Case Study: A Nanobody on an Exposed Strand of a Putative Pre-16S rRNA Nuclease

The surface considered here is built around one strand of the target, open along its edge so that a binder's backbone can pair with it. Beside the strand lie nonpolar side chains, and around it are helices and loops that carry several acidic groups. The target is a putative pre-16S rRNA nuclease from Candidatus Buchananbacteria, and the sequence used may be a single domain of it.

Target sequence: MKLLGLDYGEAKIGLAIGDLDSGVATPYGVIKNLGWNNVIHEIKNISDQEGITKIIVGVPVNPASLESEQIRKIENFIWQLKAKTGLEVLGQDERFSTQAAQKLIAKNRAHDDEVSAMLILQNYFDSPSK

The binder is a nanobody of 120 residues, and both chains are numbered sequentially from their first residue, not by an antibody scheme.

Starting nanobody sequence: QVQLQESGGGLVQPGGSLRLSCAASGSTSSIESMGWYRQAPGKQREQVATIDNDGGTYYADSVKGRFTISRDNAKNTVYLQMNSLKPEDTAVYYCNALIDVNLYLYRRSWGQGTQVTVSS

The two are predicted to dock like this:
């Protein structure tokens, strides 16, 4: 019933947490990407500590602003995360990737990534087909 | 560990002002930023204002020009001056701090919240 939302990024990964019953996502933190093995390990530790049952990863869907290589990196990240955590890991949100995140991230601050993660998870909660 | 204590909430008429305070204690040297979120009934929690260690600030569009975040480093306290308050500003206001936990992780710590009600 507890879910983790991730805003995938090359330098930092934003984290949000929420309970499906309450339908409310909140910012949790940010992982600094000093190596993908360490990123996956931190997510597994957080998932174990918080009792996470499902992970939602934001997937940008605008082909004009994202290269095929970046999409493949996110898909590989999802596969590795499934393998290491044993959890269901879903890609989420064509609509989220561009306009909602830009409106809430007025400037590149060190900590805005978790706001994006919160929106990813909140959009999942608000989606009619959970 | 970091503990956060909010104060300054209350009932105020439209157009009025309030000043929120949030005092941090504990391992305060690990704080990267402090700020305020708010949550109205039936709505998701939203960012209001943030101030980082370098003095950089962020404001939500809905509060720009009306709210000011500031910090007293000697007291490990942040303030939110809220002017020209509107009924839409009614919410529980949560102080929060982003904590540098280790080489790989920042984690957010939350206060218990203080109620702000703007009503005639």
């Amino acid at each position: 019933m507890k879910l983790l939302g991730l805003d995938y990024g090359e330098a930092k990964i934003g984290l949000a947490i929420g309970d499906l019953d309450s339908g409310v996502a909140t910012p949790y933190g940010v992982i600094k990407n000093l190596g993908w093995n360490n990123v996956i390990h931190e997510i597994k530790n957080i998932s174990d500590q918080e009792g996470i049952t499902k992970i939602i990863v934001g997937v940008p869907v605008n082909p004009a602003s994202l290269e095929s290589e970046q999409i493949r990196k996110i898909e590989n990240f999802i596969w590795q995360l499934k393998a290491k955590t044993g959890l269901e890991v879903l890609g989420q949100d064509e609509r989220f990737s561009t306009q909602a995140a830009q409106k809430l991230i007025a400037k590149n601050r060190a900590h805005d990534d978790e706001v994006s993660a919160m929106l990813i998870l909140q959009n999942y909660f608000d989606s009619p087909s959970k | 560990q970091v503990q956060l204590q909010e104060s300054g909430g209350g009932l105020v008429q439209p157009g009025g002002s309030l000043r929120l305070s949030c005092a941090a204690s504990g391992s305060t040297s690990s704080i990267e930023s402090m700020g305020w979120y708010r949550q109205a009934p039936g709505k998701q929690r939203e960012q209001v204002a943030t101030i980082d260690n370098d003095g950089g600030t962020y404001y939500a569009d809905s509060v720009k020009g009306r709210f000011t975040i500031s910090r007293d480093n000697a007291k490990n306290t942040v303030y939110l001056q809220m002017n020209s308050l509107k009924p839409e500003d009614t919410a529980v206001y949560y102080c929060n701090a982003l904590i540098d936990v280790n080489l790989y992780l920042y984690r957010r710590s939350w206060g218990q919240g203080t109620q702000v009600t703007v009503s005639s």

No nanobody described here was made or tested in a laboratory; the structures and the effects on binding are all computed.

The strand runs from A25 to K32 of the target. In the starting model, the nanobody's third loop (CDR3) paired with it backbone to backbone: binder Y104 with target K32, Y106 with V30, and R108 with Y28. Binder L105 sat against target I46, Y104 lay over L34, N38 and E42, and R108 formed a salt bridge with E114. From the framework, Y37 and W110 rested on target P27, R45 on T26 and Q44 on Q122. Y58, in the second loop (CDR2), reached L104 and A106 of the target. Each trial below was compared with the best design up to that point, called the baseline.

The first trial was L103P, at the start of the CDR3 stretch that lines the target strand. L103 touched the target through its backbone, which hydrogen-bonded to target K32. The mutation was predicted to bind better, and it was carried forward into the baseline. P103 kept the same backbone hydrogen bond, so the contacts alone do not explain the gain. Proline is more rigid than leucine, and a stiffer loop may have helped.

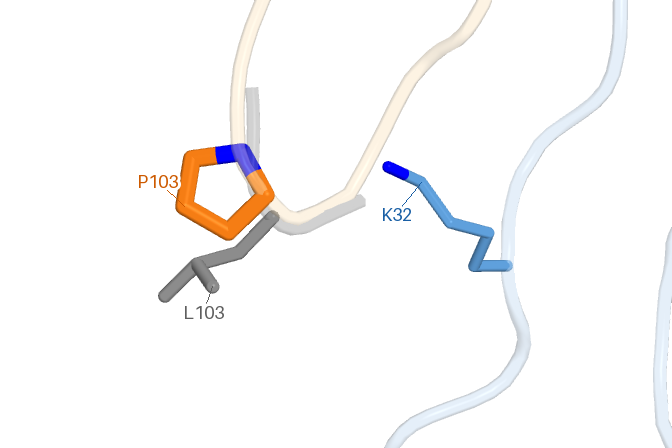
Close-up of L103P beside target K32, with the old side chain in gray, the new one in orange and the target residue in blue. Each close-up shows one of several predicted models, with close polar atoms joined by dashes; the text goes by what most predictions agree on, which may be fewer bonds.

The second trial was T50N, at the edge of CDR2. T50 made only slight contact with target H111. Predicted affinity was essentially unchanged, and the baseline stayed as it was. N50 gained a hydrogen bond to H111 and lay closer against it, as a longer, polar side chain might. The new contact apparently added little at this spot.

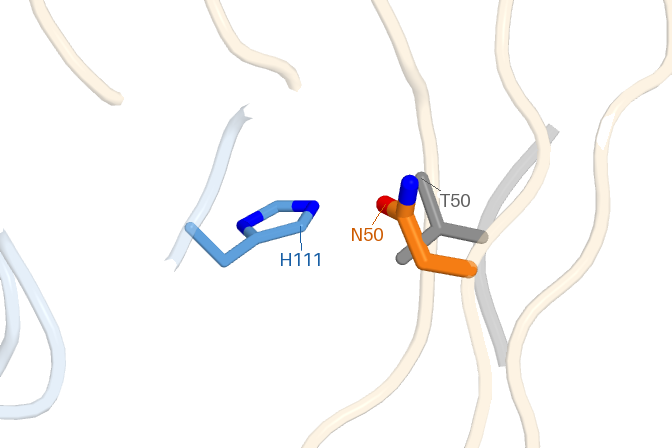
Close-up of T50N and target H111.

The next trial was R108S, near the end of CDR3. In the baseline, R108 paired through its backbone with target Y28, lay against that tyrosine, hydrogen-bonded to H111 and formed a salt bridge with E114. The serine version was predicted to bind worse and was dropped. S108 kept the backbone pairing and the contact with Y28, and it hydrogen-bonded to E114, while binder S33 and T50 picked up contacts with H111. Serine has no charge, so loss of the salt bridge is the likely cause.

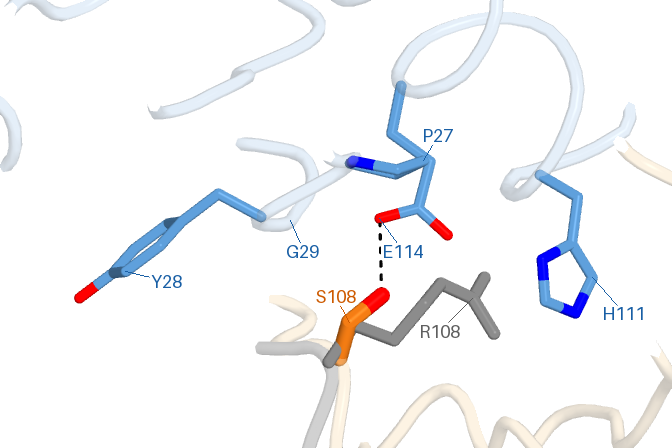
Close-up of R108S with target P27, Y28, G29, H111 and E114.

The same arginine was then replaced in R108T, so the contacts at stake were again those with Y28, H111 and E114 of the target. Predicted affinity decreased, and the mutation was not kept. T108 held the backbone pairing, added a side-chain hydrogen bond to the backbone of Y28 and hydrogen-bonded to E114. Elsewhere, binder L98 touched A110 and H111, L105 moved from I46 to I31, and W110 lost a hydrogen bond to the backbone of P27. As with serine, a neutral side chain probably could not replace the arginine's charge.

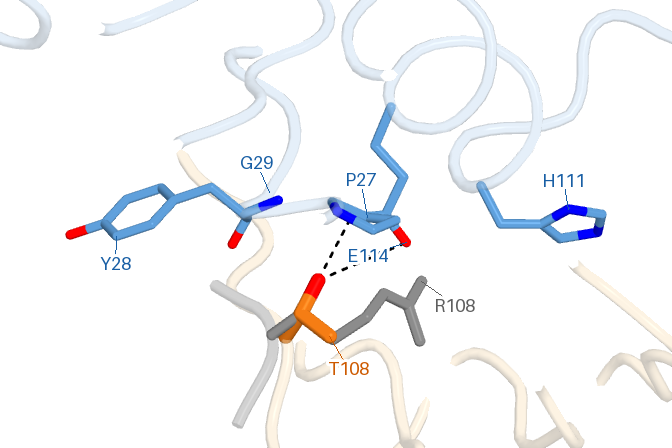
Close-up of R108T with target P27, Y28, G29, H111 and E114.

Another trial placed a positive charge earlier in CDR3, with N102R. N102 had only marginal contact with target K32 and E42. The variant was predicted to bind far worse, and the baseline was unchanged. R102 did form a salt bridge with E42, yet binder L105 lost its contact with I46. That lost nonpolar contact may have contributed, but the contacts do not fully account for so large a drop.

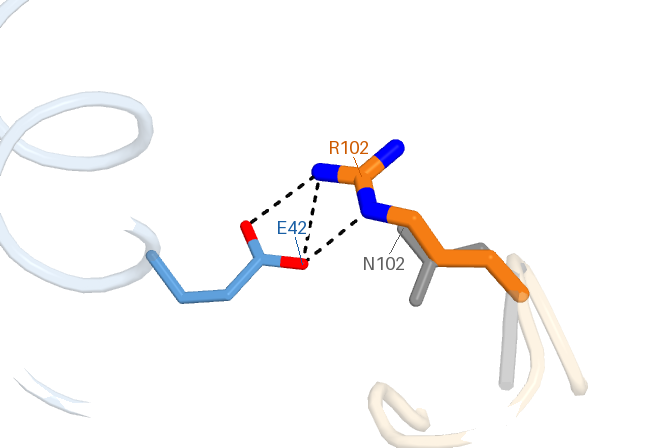
Close-up of N102R and target E42.

Y58K came next, in CDR2. Y58 lay against target K107 and N108 and hydrogen-bonded to N108. Predicted affinity held level, so the baseline stood. K58 made no lasting contact with the target. In this baseline, then, the tyrosine's contacts seemed to be worth little to the prediction.

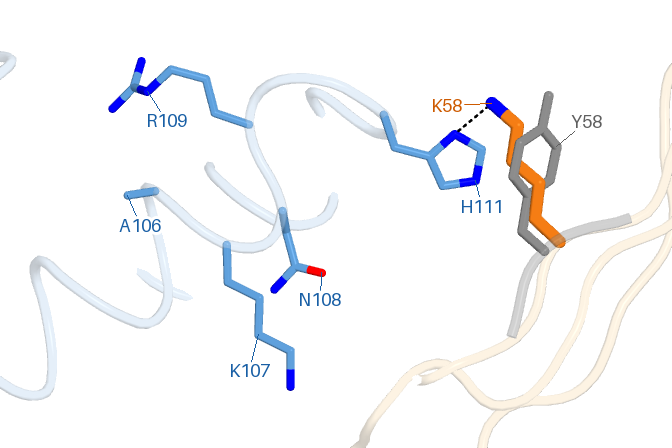
Close-up of Y58K with target A106, K107, N108, R109 and H111.

The trial of R108L put a nonpolar side chain where R108 had contacted Y28, H111 and E114 of the target. It was predicted to bind worse and was not carried forward. L108 kept the backbone pairing with Y28 and lay against P27, Y28 and E114. There were gains elsewhere too: binder Y37 touched V115, E46 touched L104, and Q47 paired with L104 backbone to backbone. Even so, leucine cannot form a salt bridge with E114, which probably outweighed the added contacts.

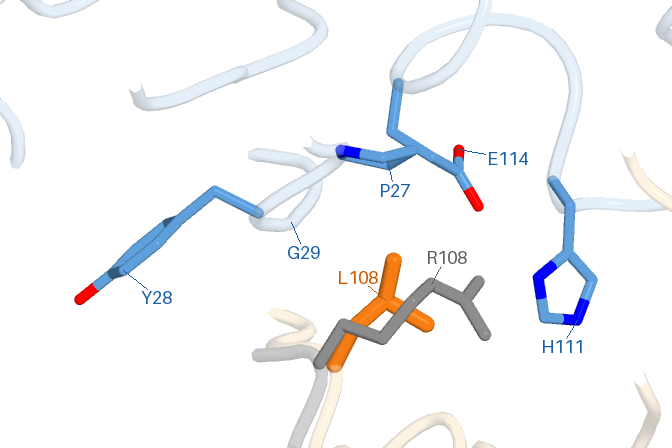
Close-up of R108L with target P27, Y28, G29, H111 and E114.

Attention then moved to the middle of CDR3 with L105Y. L105 sat against target I46. The tyrosine variant was predicted to bind worse, and the baseline remained in place. Y105 reached L15, I31 and I46, while binder T50 touched H111 and Y106 hydrogen-bonded to K32. In exchange, binder R45 lost T26, Y104 lost E42 and R107 lost Y28. The polar hydroxyl of tyrosine may be poorly suited to this mostly nonpolar patch.

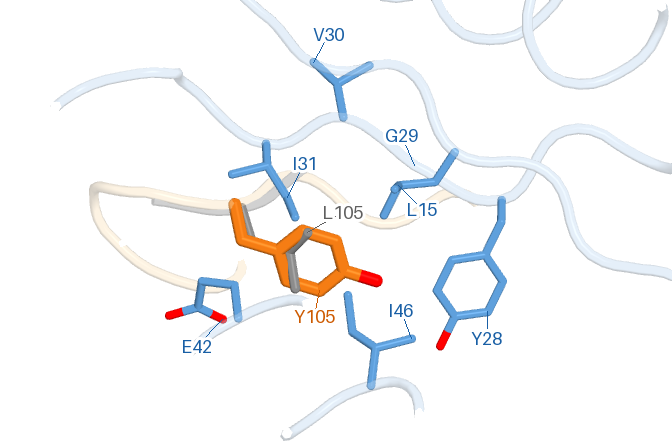
Close-up of L105Y with target L15, Y28, G29, V30, I31, E42 and I46.

The following trial, L105D, tested an acidic side chain at the same position, again in place of a leucine resting on target I46. It was predicted to bind far worse and was set aside. The model did not place D105 reliably against the target, so no new contacts can be described. A negative charge is a poor partner for isoleucine and its nonpolar neighbors, which likely explains the size of the loss.

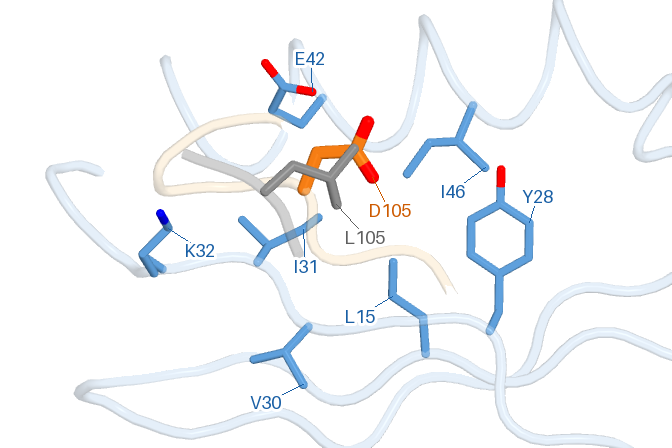
Close-up of L105D, with the variant laid onto the earlier design's pose, and target L15, Y28, V30, I31, K32, E42 and I46.

Two mutations were then made together, L105F and R107H. L105 touched target I46, and R107 lay against target Y28. The pair was predicted to bind better, and both mutations entered the baseline. F105 spread over Y28, G29, V30, I31 and I46, and H107 kept the contact with Y28. Binder Y106 gained a hydrogen bond to K32, while Q44 lost its contact with Q122. The large nonpolar ring of F105 probably helped, but the trial cannot divide the credit between the two mutations.

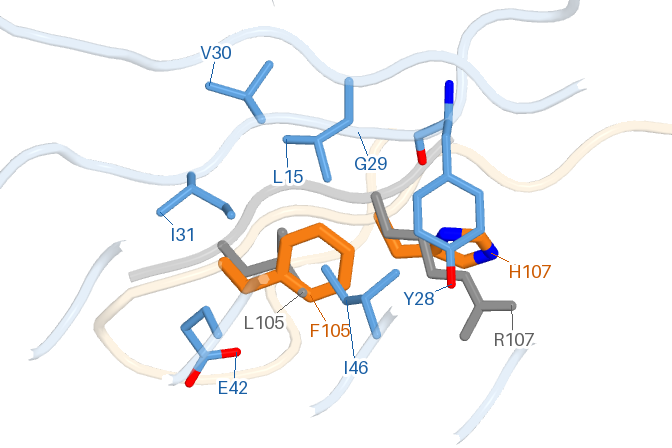
Close-up of L105F and R107H with target L15, Y28, G29, V30, I31, E42 and I46.

A second pair combined Y59N, in CDR2, with N102L, in CDR3. Y59 had no lasting contact with the target, and N102 only grazed K32 and E42. Predicted affinity decreased sharply, and neither mutation was kept. N59 and L102 both lacked steady contact with the target. Nothing in the contacts explains the drop, and the trial does not show which mutation was responsible.

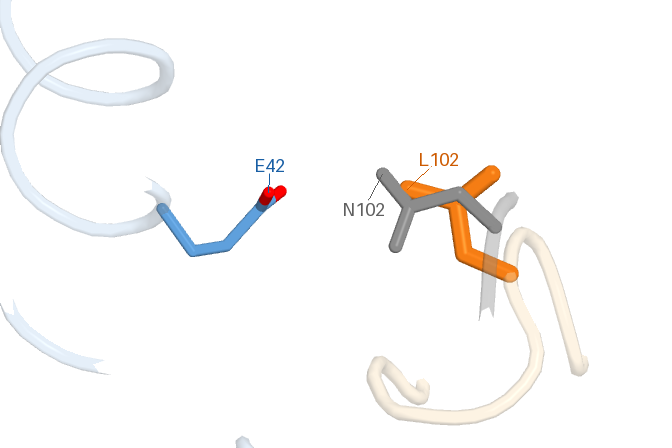
Close-up of N102L and target E42.

Next came H107V with R108N. H107 lay against target Y28; R108 paired with Y28 through its backbone and held E114 in a salt bridge. The double variant was predicted to bind far worse, leaving the baseline as it was. Neither new residue was placed reliably, so their contacts are unknown. Asparagine is uncharged, and loss of the salt bridge is a plausible factor, although the contribution of H107V cannot be separated.

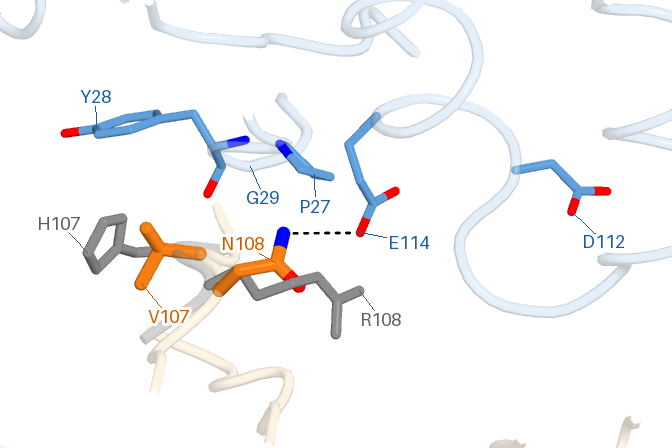
Close-up of R108N and H107V with target P27, Y28, G29, D112 and E114.

The trial of Y104F removed one hydroxyl group. Y104 paired with target K32 through its backbone and lay over L34, N38 and E42. The change made no real difference to predicted affinity, and the baseline was retained. F104 kept all of those contacts, though binder Y106 lost its hydrogen bond to K32. The aromatic ring, present in both versions, appears to matter more here than the hydroxyl.

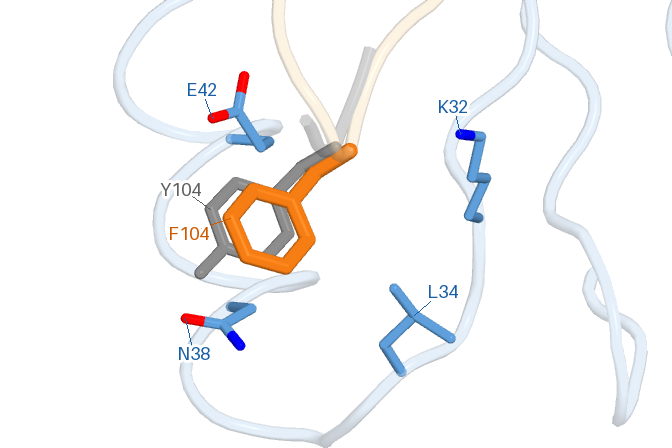
Close-up of Y104F with target K32, L34, N38 and E42.

D52T followed, in CDR2. D52 had no lasting contact with the target. The mutation was predicted to bind better and was carried forward into the baseline. T52 rested against target A110, binder Y37 gained contact with D112, including a hydrogen bond, and Q44 regained Q122. A small, uncharged side chain is a better match for alanine than a charged one, which may account for part of the gain.

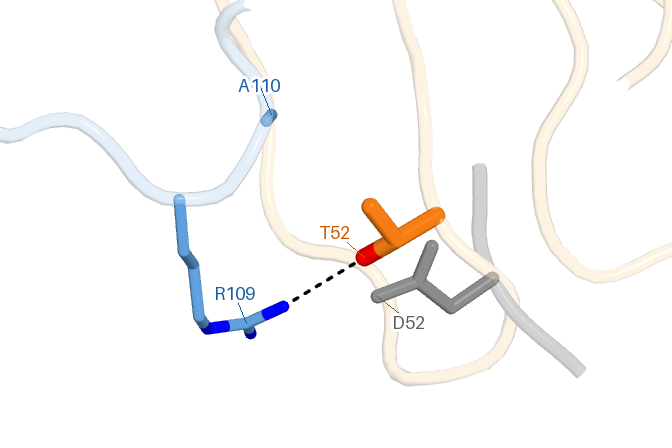
Close-up of D52T with target R109 and A110.

Y104L and R108N were then tried together. Y104 covered L34, N38 and E42 of the target and paired with K32, while R108 paired with Y28 and now formed salt bridges with both D112 and E114. The double variant was predicted to bind far worse and was rejected. Neither L104 nor N108 was positioned with confidence. Losing the positive charge beside two acidic residues is a likely contributor, but the effect of Y104L cannot be isolated.

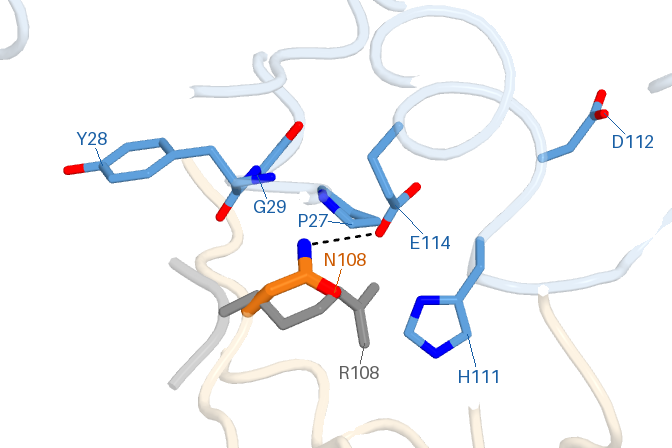
Close-up of R108N with target P27, Y28, G29, H111, D112 and E114.

Y58 was revisited with Y58H. In this baseline the tyrosine lay against target N108, A110 and H111. Predicted affinity decreased, and the mutation was dropped. H58 had no lasting contact with the target, binder Y37 no longer lay against D112, and Q47 lost hydrogen bonds to the backbones of A110 and D112. Histidine is smaller than tyrosine and may not have filled the same space. Y58K had cost nothing in an earlier baseline, where the tyrosine touched neither A110 nor H111.

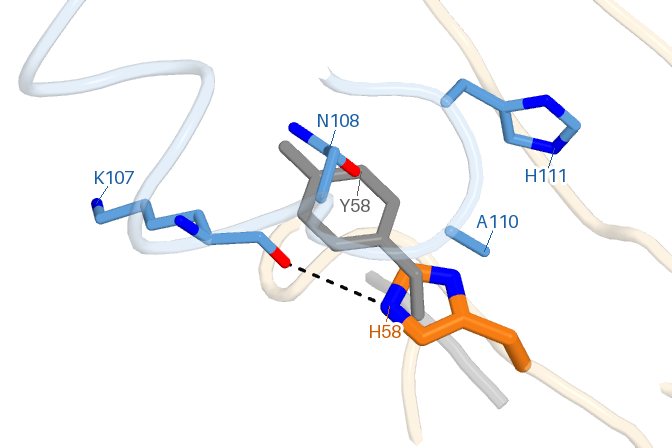
Close-up of Y58H with target K107, N108, A110 and H111.

The next pair was D54A and T57I, both in CDR2. D54 had no lasting contact with the target, and the backbone of T57 hydrogen-bonded to target N108. The pair was predicted to bind about as well as the baseline, which did not change. A54 and I57 made no steady contact. Binder Q47 lost its hydrogen bond to the backbone of A110, and T52 lost its contact with A110. These contacts therefore seem individually modest, unless one mutation masked a cost of the other.

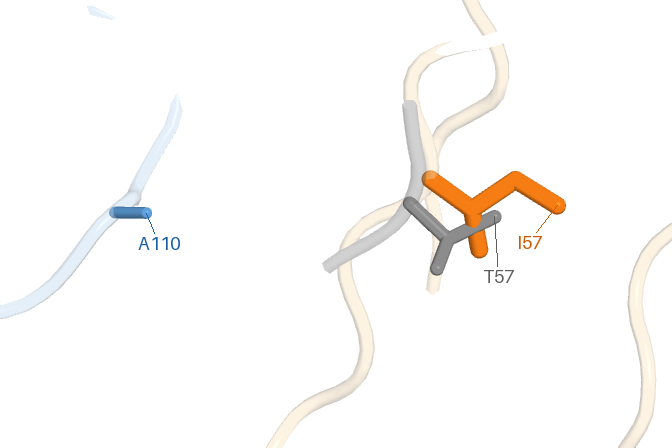
Close-up of T57I and target A110.

The last trial was F105N. F105 lay across target Y28, G29, V30, I31 and I46. The variant was predicted to bind far worse, and the baseline stood. N105 had no lasting contact with the target, and the whole nanobody shifted in the model. Contacts from binder Q47 to the backbones of A110 and D112, and from T52 to A110, were lost as well. A polar side chain is a poor substitute for a nonpolar ring on this patch.

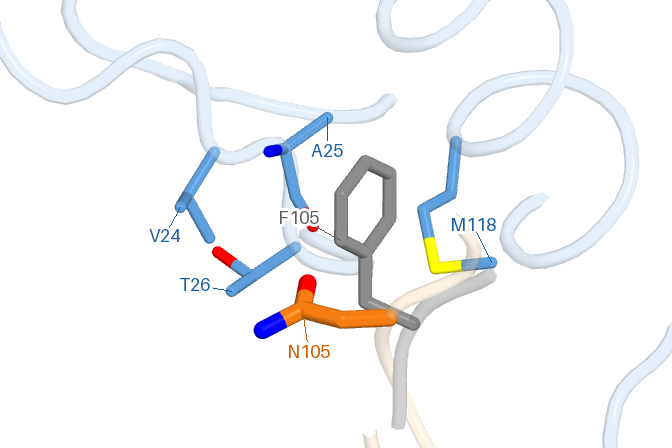
Close-up of F105N, with the old binder laid onto the new pose, and target V24, A25, T26 and M118.

The best design overall was therefore the one carrying L103P, L105F, R107H and D52T, and it was predicted to bind far better than the starting nanobody.

Final nanobody sequence: QVQLQESGGGLVQPGGSLRLSCAASGSTSSIESMGWYRQAPGKQREQVATITNDGGTYYADSVKGRFTISRDNAKNTVYLQMNSLKPEDTAVYYCNALIDVNPYFYHRSWGQGTQVTVSS

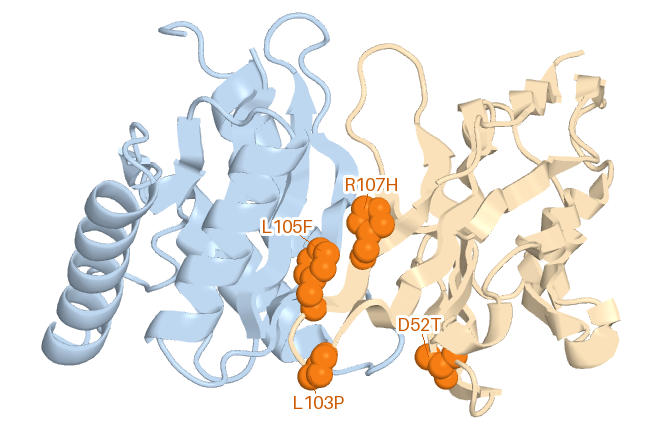
The whole final complex, with the target in pale blue, the binder in pale orange and the side chains that differ from the start shown as orange spheres.

What the predictions favor on this target is a CDR3 that pairs along the strand at Y28, V30 and K32 and places the right side chains around it. Position 105 carries much of the interface and favors a large, nonpolar side chain over Y28 to I31 and I46. Phenylalanine did well there, though it arrived with R107H; tyrosine was worse, and aspartate and asparagine were far worse. Position 108 favors arginine, whose positive charge meets E114 and, in the final model, D112. Serine, threonine and leucine each lowered predicted affinity, and asparagine appeared only in pairs that fared badly.

Position 104 favors an aromatic ring over L34, N38 and E42, with or without the hydroxyl; leucine was tried only alongside R108N. Position 103 favored proline over leucine, for reasons the contacts leave open. Histidine at 107 is compatible with the best design, but its own effect was never isolated. In CDR2, a small uncharged residue at 52 was favored over aspartate, and tyrosine at 58 was the safer choice once it reached A110 and H111.

The predictions advise against polar or acidic groups at 105 and against giving up the positive charge at 108. They also urge caution at 102, where arginine was far worse despite a new salt bridge, and leucine was far worse in a pair. A new contact is not in itself a gain: several variants added contacts and were still predicted to bind no better, or worse.